# Antibody substitutions at the interface with an Lrp/AsnC family regulator

The target is an archaeal Lrp/AsnC family transcriptional regulator.

Target sequence: MAKLSKAKRGKKRWIGLMIDQKPISRSILEEKIDETMQGIDWKLYDLVGSDLHTVAILKTSLGDSQEAKDRINSIEGISTLTTSGKIRLVRERLSINK

Starting antibody Fv, numbered sequentially along each chain: VH: QVQLVQSGAEVKKPGASVKVSCKASGYTFRKSWINWMRQAPGQGLEWMGWILVALARPTYADKFQGRVTFTLDTSISTAYMELSRLRSDDTAVYYCARIYNGNIPTNPLDIWGQGTLVTVSS VL: DVVMTQSPLSLPVTLGQPASISCRSSQSVVYDDGTNDLHWYLQKPGQSPQLLIYEASKRFSGVPDRFSGSGSGTDFTLKISRVEAEDVGVYYCMQGLHIPITFGQGTKLEIK

A model of the two together, with the target as the first chain:
């Protein structure tokens, strides 16, 4: 991992997730994520389902974002789609009304 | 190997509708966005909107809101664009394109369909 | 809407000579990490557009190194170090940060 500059500490990243199953409860998804995310400070936002998939948004620090993506992509049936420094931009790409 | 193949040219009268197909191959369709653009004769490119395949959720440019519908048939990896109440100034080549699937925050369009000419004349 | 303004709109060039195309956006297209949602495409005669440069300066796979991009924020430049016959066509810049996504008017490059 590259060292972060002083100006980049405290920045956050919003990661769009796709879950390959119909709507899943927040608590079940959080349990799956927690099993792999030891040592990373994260929080789950927005949880939107369709007939086949669930989409959610994960917040991490900038410094943890690549490791978080790698760990999330290791979970069977979960993958990352997009990332941004602003939740609004992730919501736009995912077509979420917030 | 990665490609988007569009349906053939169409001639329509004013007031009709047109539905253009865009069939994807060589990549994971459900992890992508399909964009639609058009290009009137001798003119530049105009973005019409996109659809997130995983959720079948479209975003339309305001100019086309109310006249355009994006749909999908994921069983055959195909996206559709339907434009209704056609006018002569809807005559254009219509393109589909995917957003580069690099898990990045930006929206470059790396693969484009070959284009579909839609001619609207009386 | 973000207006993308290209200059020049017509660019006749002698084979083997350099070419430069300017693109200016009416609003900033840069993210807080310095990444620009600004991309360059070439539409060769009778073809669909093809991606050349993404994120202002990154060459897409298979694009020759005579193509380079630079700039940040609102002012961007595409350069071709030595123009070849296969470079003929219309060049477009595109911003992807602001909805609706918008393109420049196009710059037609011709061999004179």
């Amino acid at each position: 991992m590259a060292k972060l500059s002083k100006a980049k500490r405290g920045k956050k990243r919003w990661i769009g997730l796709m879950i390959d199953q119909k709507p899943i409860s927040r608590s079940i998804l959080e349990e799956k994520i927690d099993e792999t995310m030891q040592g990373i400070d994260w929080k789950l936002y927005d949880l939107v389902g369709s007939d086949l998939h669930t989409v959610a948004i994960l917040k991490t620090s900038l410094g943890d974002s690549q490791e978080a993506k790698d760990r999330i992509n290791s979970i069977e049936g979960i993958s990352t789609l997009t990332t941004s420094g602003k939740i609004r931009l992730v919501r736009e790409r995912l077509s979420i009304n917030k | 190997q990665v490609q988007l193949v569009q349906s053939g040219a169409e001639v329509k009268k004013p007031g009709a509708s047109v539905k253009v197909s865009c069939k994807a191959s060589g990549y994971t369709f459900r992890k992508s966005w399909i964009n639609w653009m058009r290009q009137a004769p001798g003119q530049g490119l105009e973005w019409m909107g996109w659809i997130l395949v995983a959720l079948a959720r479209p975003t339309y440019a305001d100019k086309f809101q109310g006249r355009v519908t994006f749909t999908l048939d994921t069983s055959i990896s195909t996206a559709y664009m339907e434009l209704s109440r056609l006018r002569s100034d809807d005559t254009a080549v219509y393109y589909c394109a995917r957003i580069y699937n690099g898990n990045i925050p930006t929206n470059p369009l790396d693969i484009w369909g070959q284009g579909t000419l839609v001619t609207v004349s009386s | 809407d973000v207006v993308m303004t290209q200059s020049p709109l017509s660019l006749p060039v002698t084979l083997g000579q350099p070419a430069s195309i300017s693109c200016r956006s009416s609003q900033s297209v840069v993210y807080d990490d310095g990444t620009n949602d600004l991309h360059w495409y070439l539409q060769k005669p009778g073809q669909s557009p093809q991606l050349l440069i993404y994120e202002a300066s990154k060459r897409f796979s298979g694009v020759p190194d005579r193509f380079s991009g630079s700039g940040s924020g609102t002012d961007f430049t595409l350069k071709i170090s030595r123009v070849e016959a296969e470079d003929v066509g219309v060049y477009y810049c595109m911003q992807g940060l602001h909805i609706p996504i918008t393109f420049g008017q196009g710059t037609k490059l011709e061999i004179k």

All structures and effects described here are computed predictions, untested by experiment.

## CDR-H1 and CDR-L1

Relative to the starting design, heavy K31W makes the antibody a poorer predicted binder. The lysine rests against target M18, whereas the tryptophan candidate cannot be placed reliably on the target. The rigid indole may not fit where a flexible chain does.

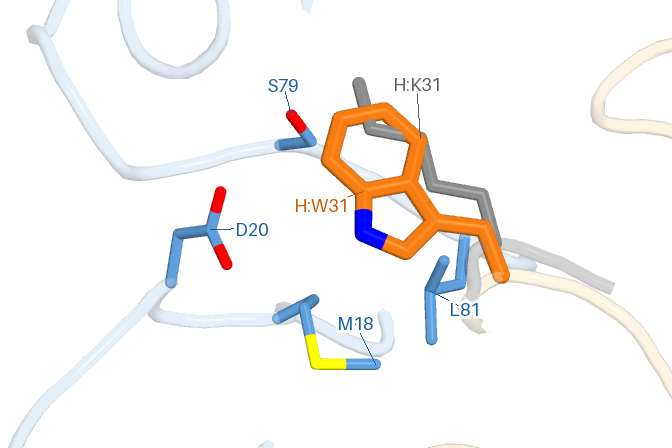
Heavy K31W beside target M18, D20, S79 and L81, with the old side chain gray, the new one orange and target residues blue. Each close-up shows one of several predicted models, with close polar atoms joined by dashes; the text counts only contacts that most of the models share.

When light Y31E is modeled, the complex is greatly stabilized, and this candidate becomes the current lead. The tyrosine lies against target L89; glutamate instead forms a salt bridge with target R93 and hydrogen bonds to target S84 and the G85 backbone. Nearby, light L97 loses its packing with target L89, while heavy W33 meets target T82 and light I99 meets target E92. The carboxylate probably suits this cluster of positive charge and hydrogen-bond donors.

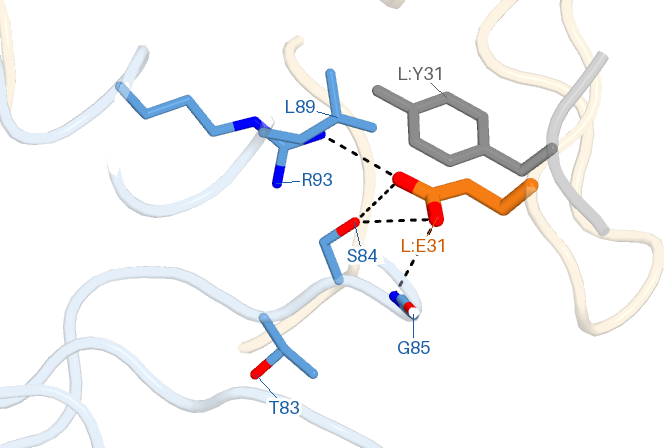
Light Y31E with target S84, G85, L89 and R93.

## CDR-H3, CDR-L1 and CDR-H2

The candidate with heavy N103T is expected to bind about as avidly as the current lead and is not kept. Asparagine hydrogen-bonds to target T80 and, through its backbone, to target K69. Threonine holds no lasting contact, so those bonds appear dispensable.

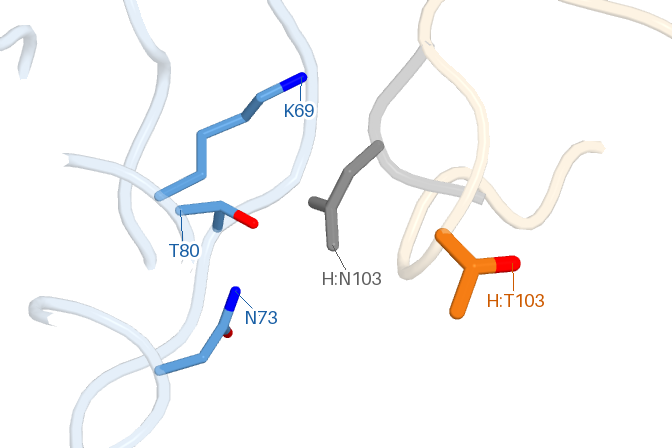
Heavy N103T with target K69, N73 and T80.

Under light D33N, predicted binding is essentially unaffected, and aspartate stays. The neutral amide still lies against target R13 but gives up the salt bridge, suggesting that this charge pair adds little.

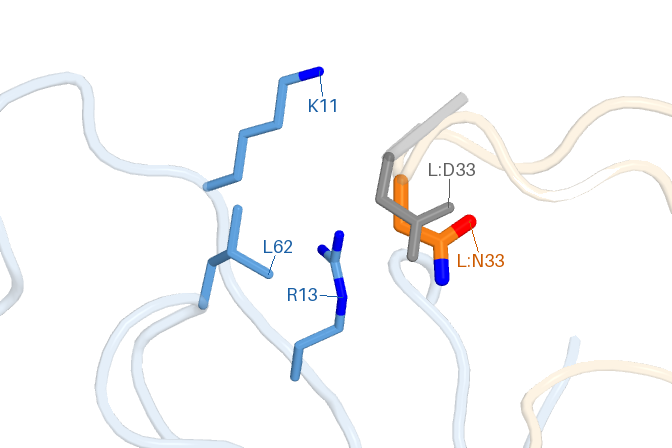
Light D33N with target K11, R13 and L62.

Compared with the current lead, heavy L55W gives a poorer predicted binder. Leucine touches target V55; tryptophan also reaches target V48, G49 and S50 and hydrogen-bonds to the target L94 backbone. However, heavy R30 loses its packing against target M18 and H53, and heavy R57 its bond to the target S95 backbone. The larger ring seems to gain contacts at its neighbors' expense.

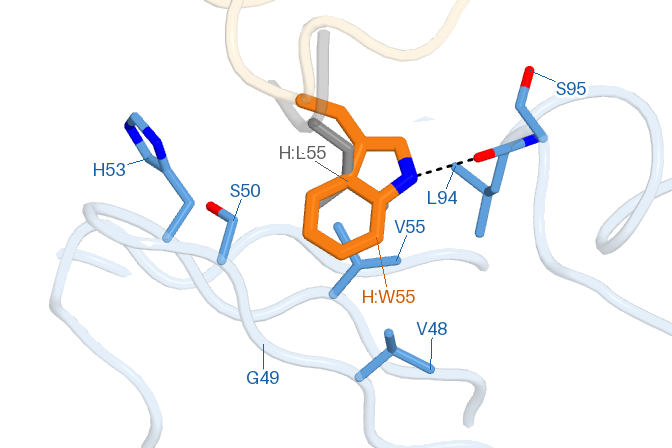
Heavy L55W with target V48, G49, S50, V55 and L94.

Modeling light E31M destabilizes the complex. Methionine only grazes target T83, S84 and R93, without glutamate's salt bridge or hydrogen bonds. A flexible chain of similar reach is apparently no substitute for the carboxylate.

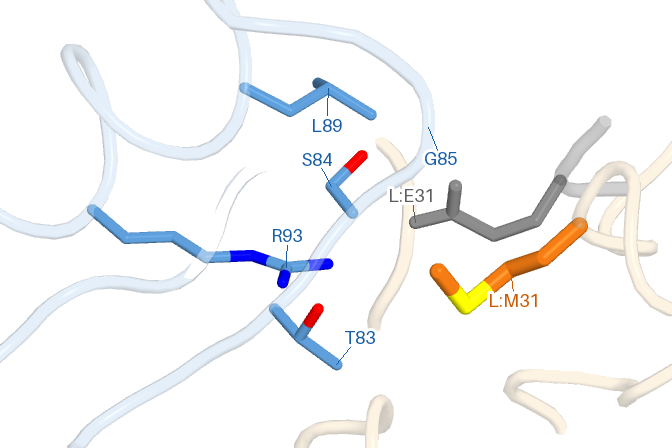
Light E31M with target T83, S84, G85 and R93.

With heavy A54N, the antibody is expected to bind far less avidly than the current lead. Alanine sits against target M18, while the asparagine candidate has no dependable modeled arrangement. A larger, polar group may be hard to accommodate against that methionine.

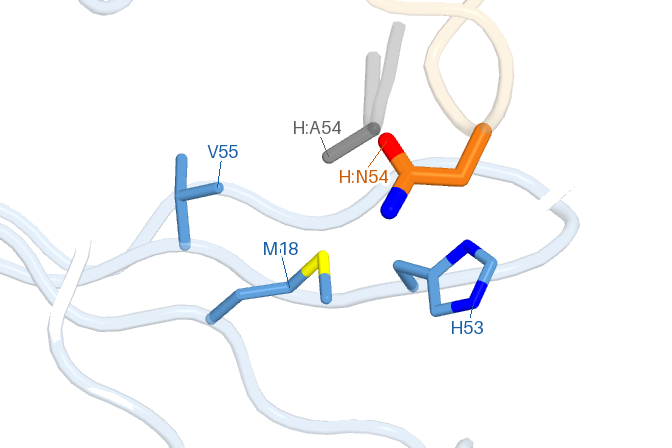
Heavy A54N with target M18, H53 and V55.

Under heavy I104F, computed binding is about the same, and isoleucine is retained. Isoleucine only brushes target T83 and phenylalanine finds no steady partner, so the added hydrophobic surface seems to go unused.

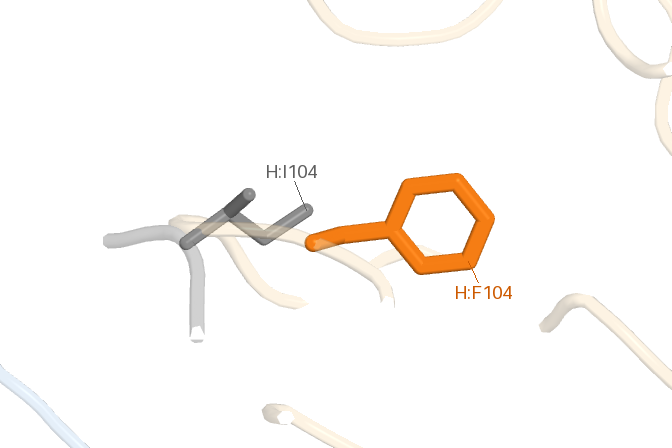
Heavy I104F, with the old binder laid onto the new pose and no target residue near enough to draw.

Light D33M yields a predicted binder roughly equivalent to the current lead, which stands. Methionine trades the salt bridge with target R13 for packing alone, against both R13 and target S84. Light D32 gains contact with target G85, while light E31 loses its hydrogen bond to target S84 and its salt bridge with target R93. These gains and losses may offset each other.

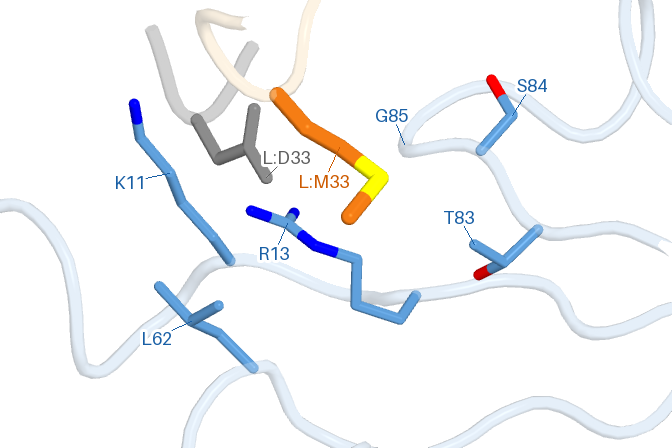
Light D33M with target R13, S84 and G85.

## Around target R93 and L94

When heavy P105S is modeled, the complex is stabilized, and the substitution joins light Y31E in the current lead. Proline and serine both hydrogen-bond to target R93 through their backbone. Elsewhere, light D32 settles against target G85 and K86, light D33 lets go of target R13, and heavy R57 loses a backbone bond to target S95. Removing the proline ring may let the loop relax, but the contacts do not clearly explain the gain.

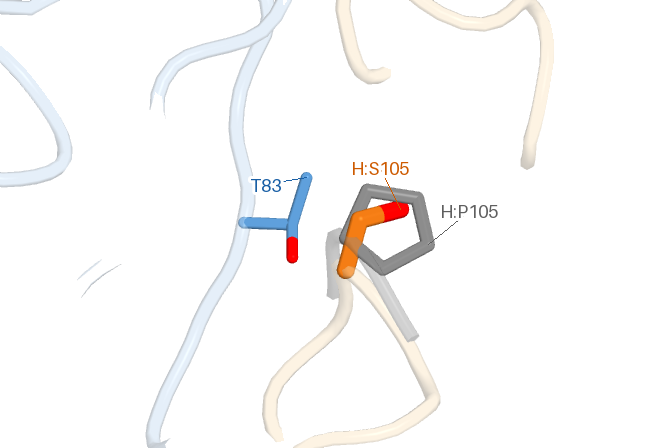
Heavy P105S with target T83.

The candidate with light E31Y is predicted to bind less avidly than the current lead. The restored tyrosine lies against target L89 and hydrogen-bonds to target R93, but lacks the salt bridge and the bond to target S84. Light D32 also leaves target G85 and K86. A neutral hydrogen bond to the arginine appears insufficient to replace glutamate's network.

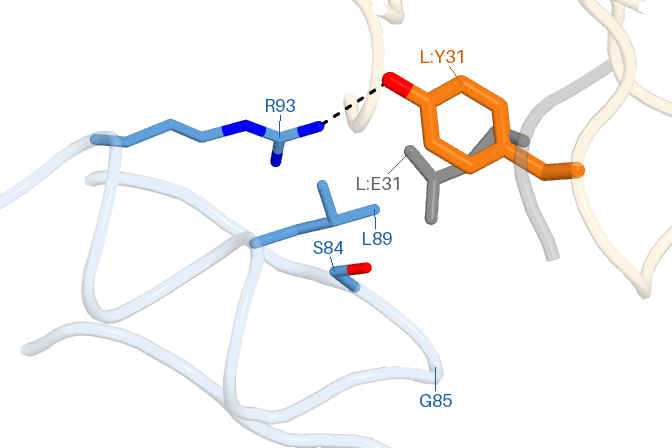
Light E31Y with target S84, G85, L89 and R93.

Under light L97Y, modeled binding is largely unaffected, so leucine remains. Leucine skims target L89 and R93, whereas tyrosine packs against L89 and hydrogen-bonds to target K86. Light D32 loses its own contact with that lysine, possibly canceling the benefit.

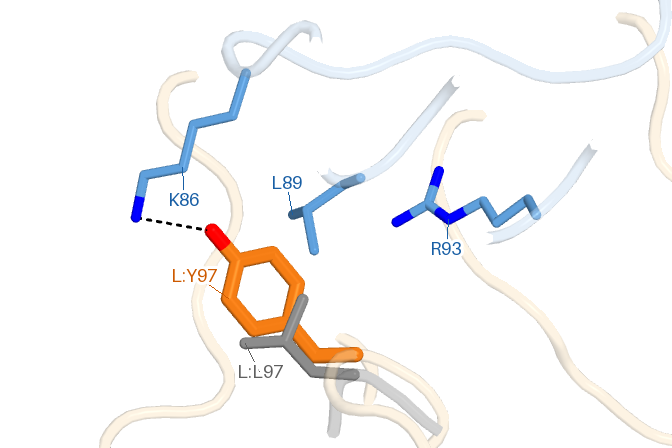
Light L97Y with target K86, L89 and R93.

Relative to the current lead, heavy L52H makes the antibody a much poorer predicted binder. Leucine lies against target L94, while histidine contacts target L81 instead. Heavy L55 takes up target L94 and new backbone bonds form, but heavy K31 loses target M18 and heavy S105 loses its bond to target R93. The polar imidazole probably suits this hydrophobic patch badly.

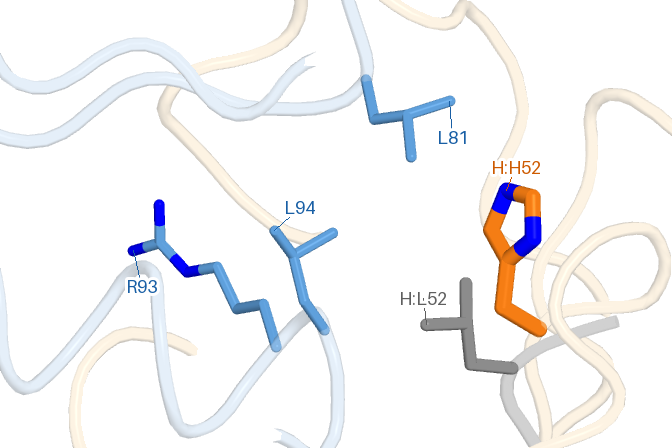
Heavy L52H with target L81, R93 and L94.

## Across the heavy-chain loops

Modeling heavy I104N leaves the complex about as stable, and the current lead is unchanged. Isoleucine makes glancing contact with target T83, and asparagine with target T82 and T83. Together with the phenylalanine candidate, this suggests that side-chain chemistry matters little here.

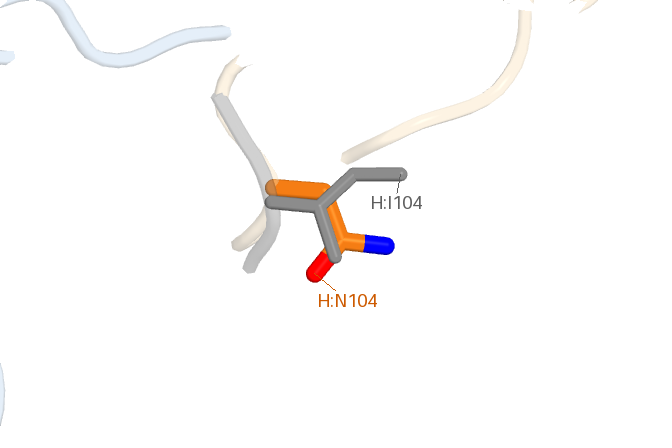
Heavy I104N, with no target residue near enough to draw.

The antibody with heavy A54Y is expected to bind less avidly than the current lead. Tyrosine keeps alanine's contact with target M18, adds target H53 and V55, and hydrogen-bonds to the target backbone at I19, L52 and T54. Target H53 meanwhile exchanges heavy R30 for heavy L55. Since asparagine also loses to alanine, the site probably favors a small residue despite the extra contacts available.

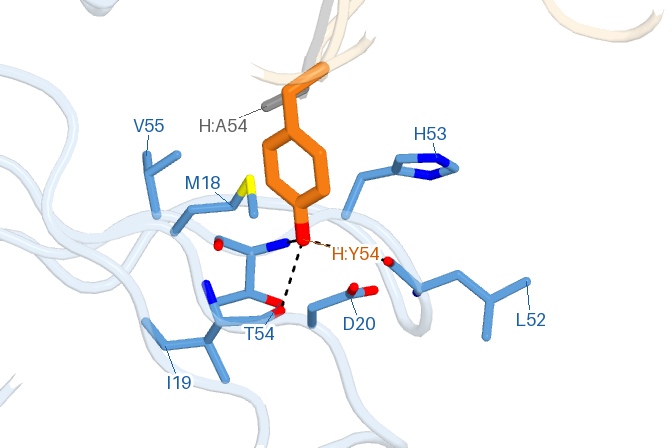
Heavy A54Y with target M18, I19, L52, H53, T54 and V55.

Under heavy W50L, predicted binding is far worse. Tryptophan lies against target R93, and with leucine no reliable complex emerges. A broad aromatic face can support an arginine side chain, a role that the smaller, branched leucine probably cannot fill.

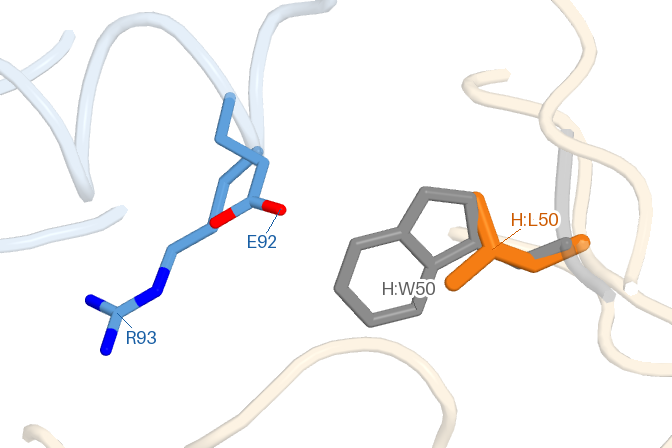
Heavy W50L with target E92 and R93.

Heavy R30K gives a predicted binder on a par with the current lead and is not adopted. Lysine preserves arginine's salt bridge with target D20 and its packing against target M18 and H53, consistent with a conservative exchange.

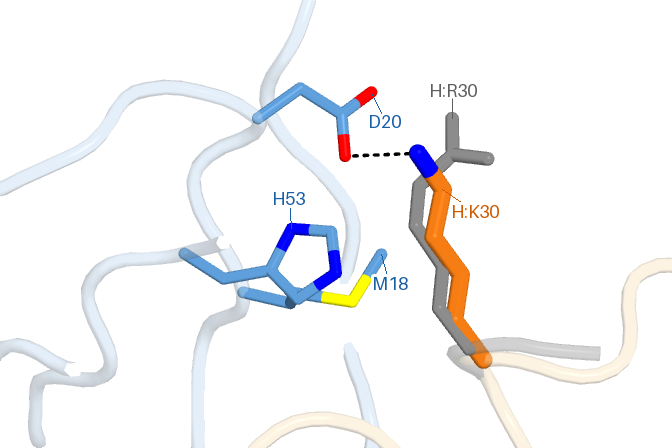
Heavy R30K with target M18, D20 and H53.

When heavy R30A is modeled, the complex is stabilized, and the substitution is carried forward. Alanine loses the salt bridge and packing with target D20 yet still meets target M18 and H53. No new contact explains the gain; a long, charged side chain may cost more to immobilize and desolvate than its salt bridge returns.

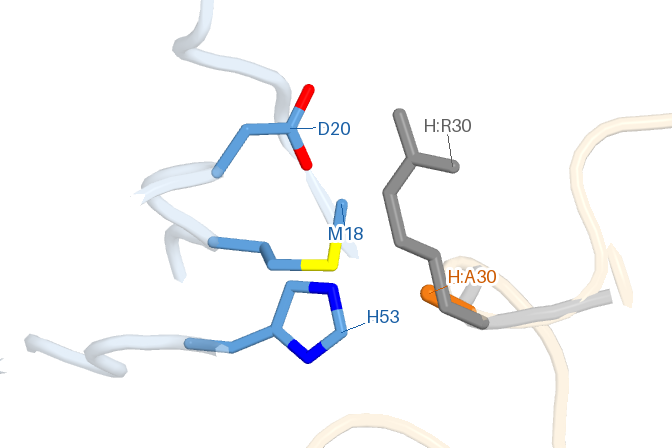
Heavy R30A with target M18, D20 and H53.

## The interface as a whole

The best design combines light Y31E, heavy P105S and heavy R30A, and is predicted to bind far better than the starting antibody.

Final sequence: VH: QVQLVQSGAEVKKPGASVKVSCKASGYTFAKSWINWMRQAPGQGLEWMGWILVALARPTYADKFQGRVTFTLDTSISTAYMELSRLRSDDTAVYYCARIYNGNISTNPLDIWGQGTLVTVSS VL: DVVMTQSPLSLPVTLGQPASISCRSSQSVVEDDGTNDLHWYLQKPGQSPQLLIYEASKRFSGVPDRFSGSGSGTDFTLKISRVEAEDVGVYYCMQGLHIPITFGQGTKLEIK

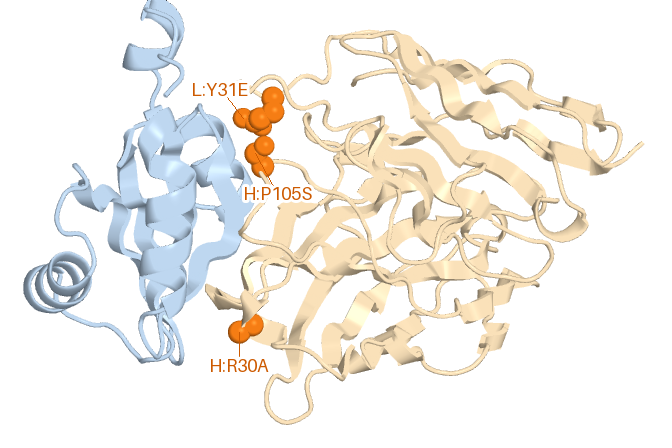
The final complex, with the target pale blue, the binder pale orange and the side chains that differ from the start as orange spheres.

The predictions favor a binder that surrounds target R93, with aromatic packing from heavy W50 and W33 (the latter never varied) and a carboxylate at light 31 that also reaches target S84 and G85. At heavy 105, whose backbone bonds to the same arginine, serine is preferred to proline. Against target M18, V55 and L94, they favor modest nonpolar side chains: alanine at heavy 30 and 54, and leucine at heavy 52 and 55. Heavy 103 and 104 and light 33 and 97 tolerate the substitutions tried without clear benefit.

The predictions disfavor bulky aromatics at heavy 31, 54 and 55, polar replacements at heavy 52 and 54, and loss of either the heavy 50 ring or the light 31 charge. Additional contacts or salt bridges alone do not ensure better modeled binding.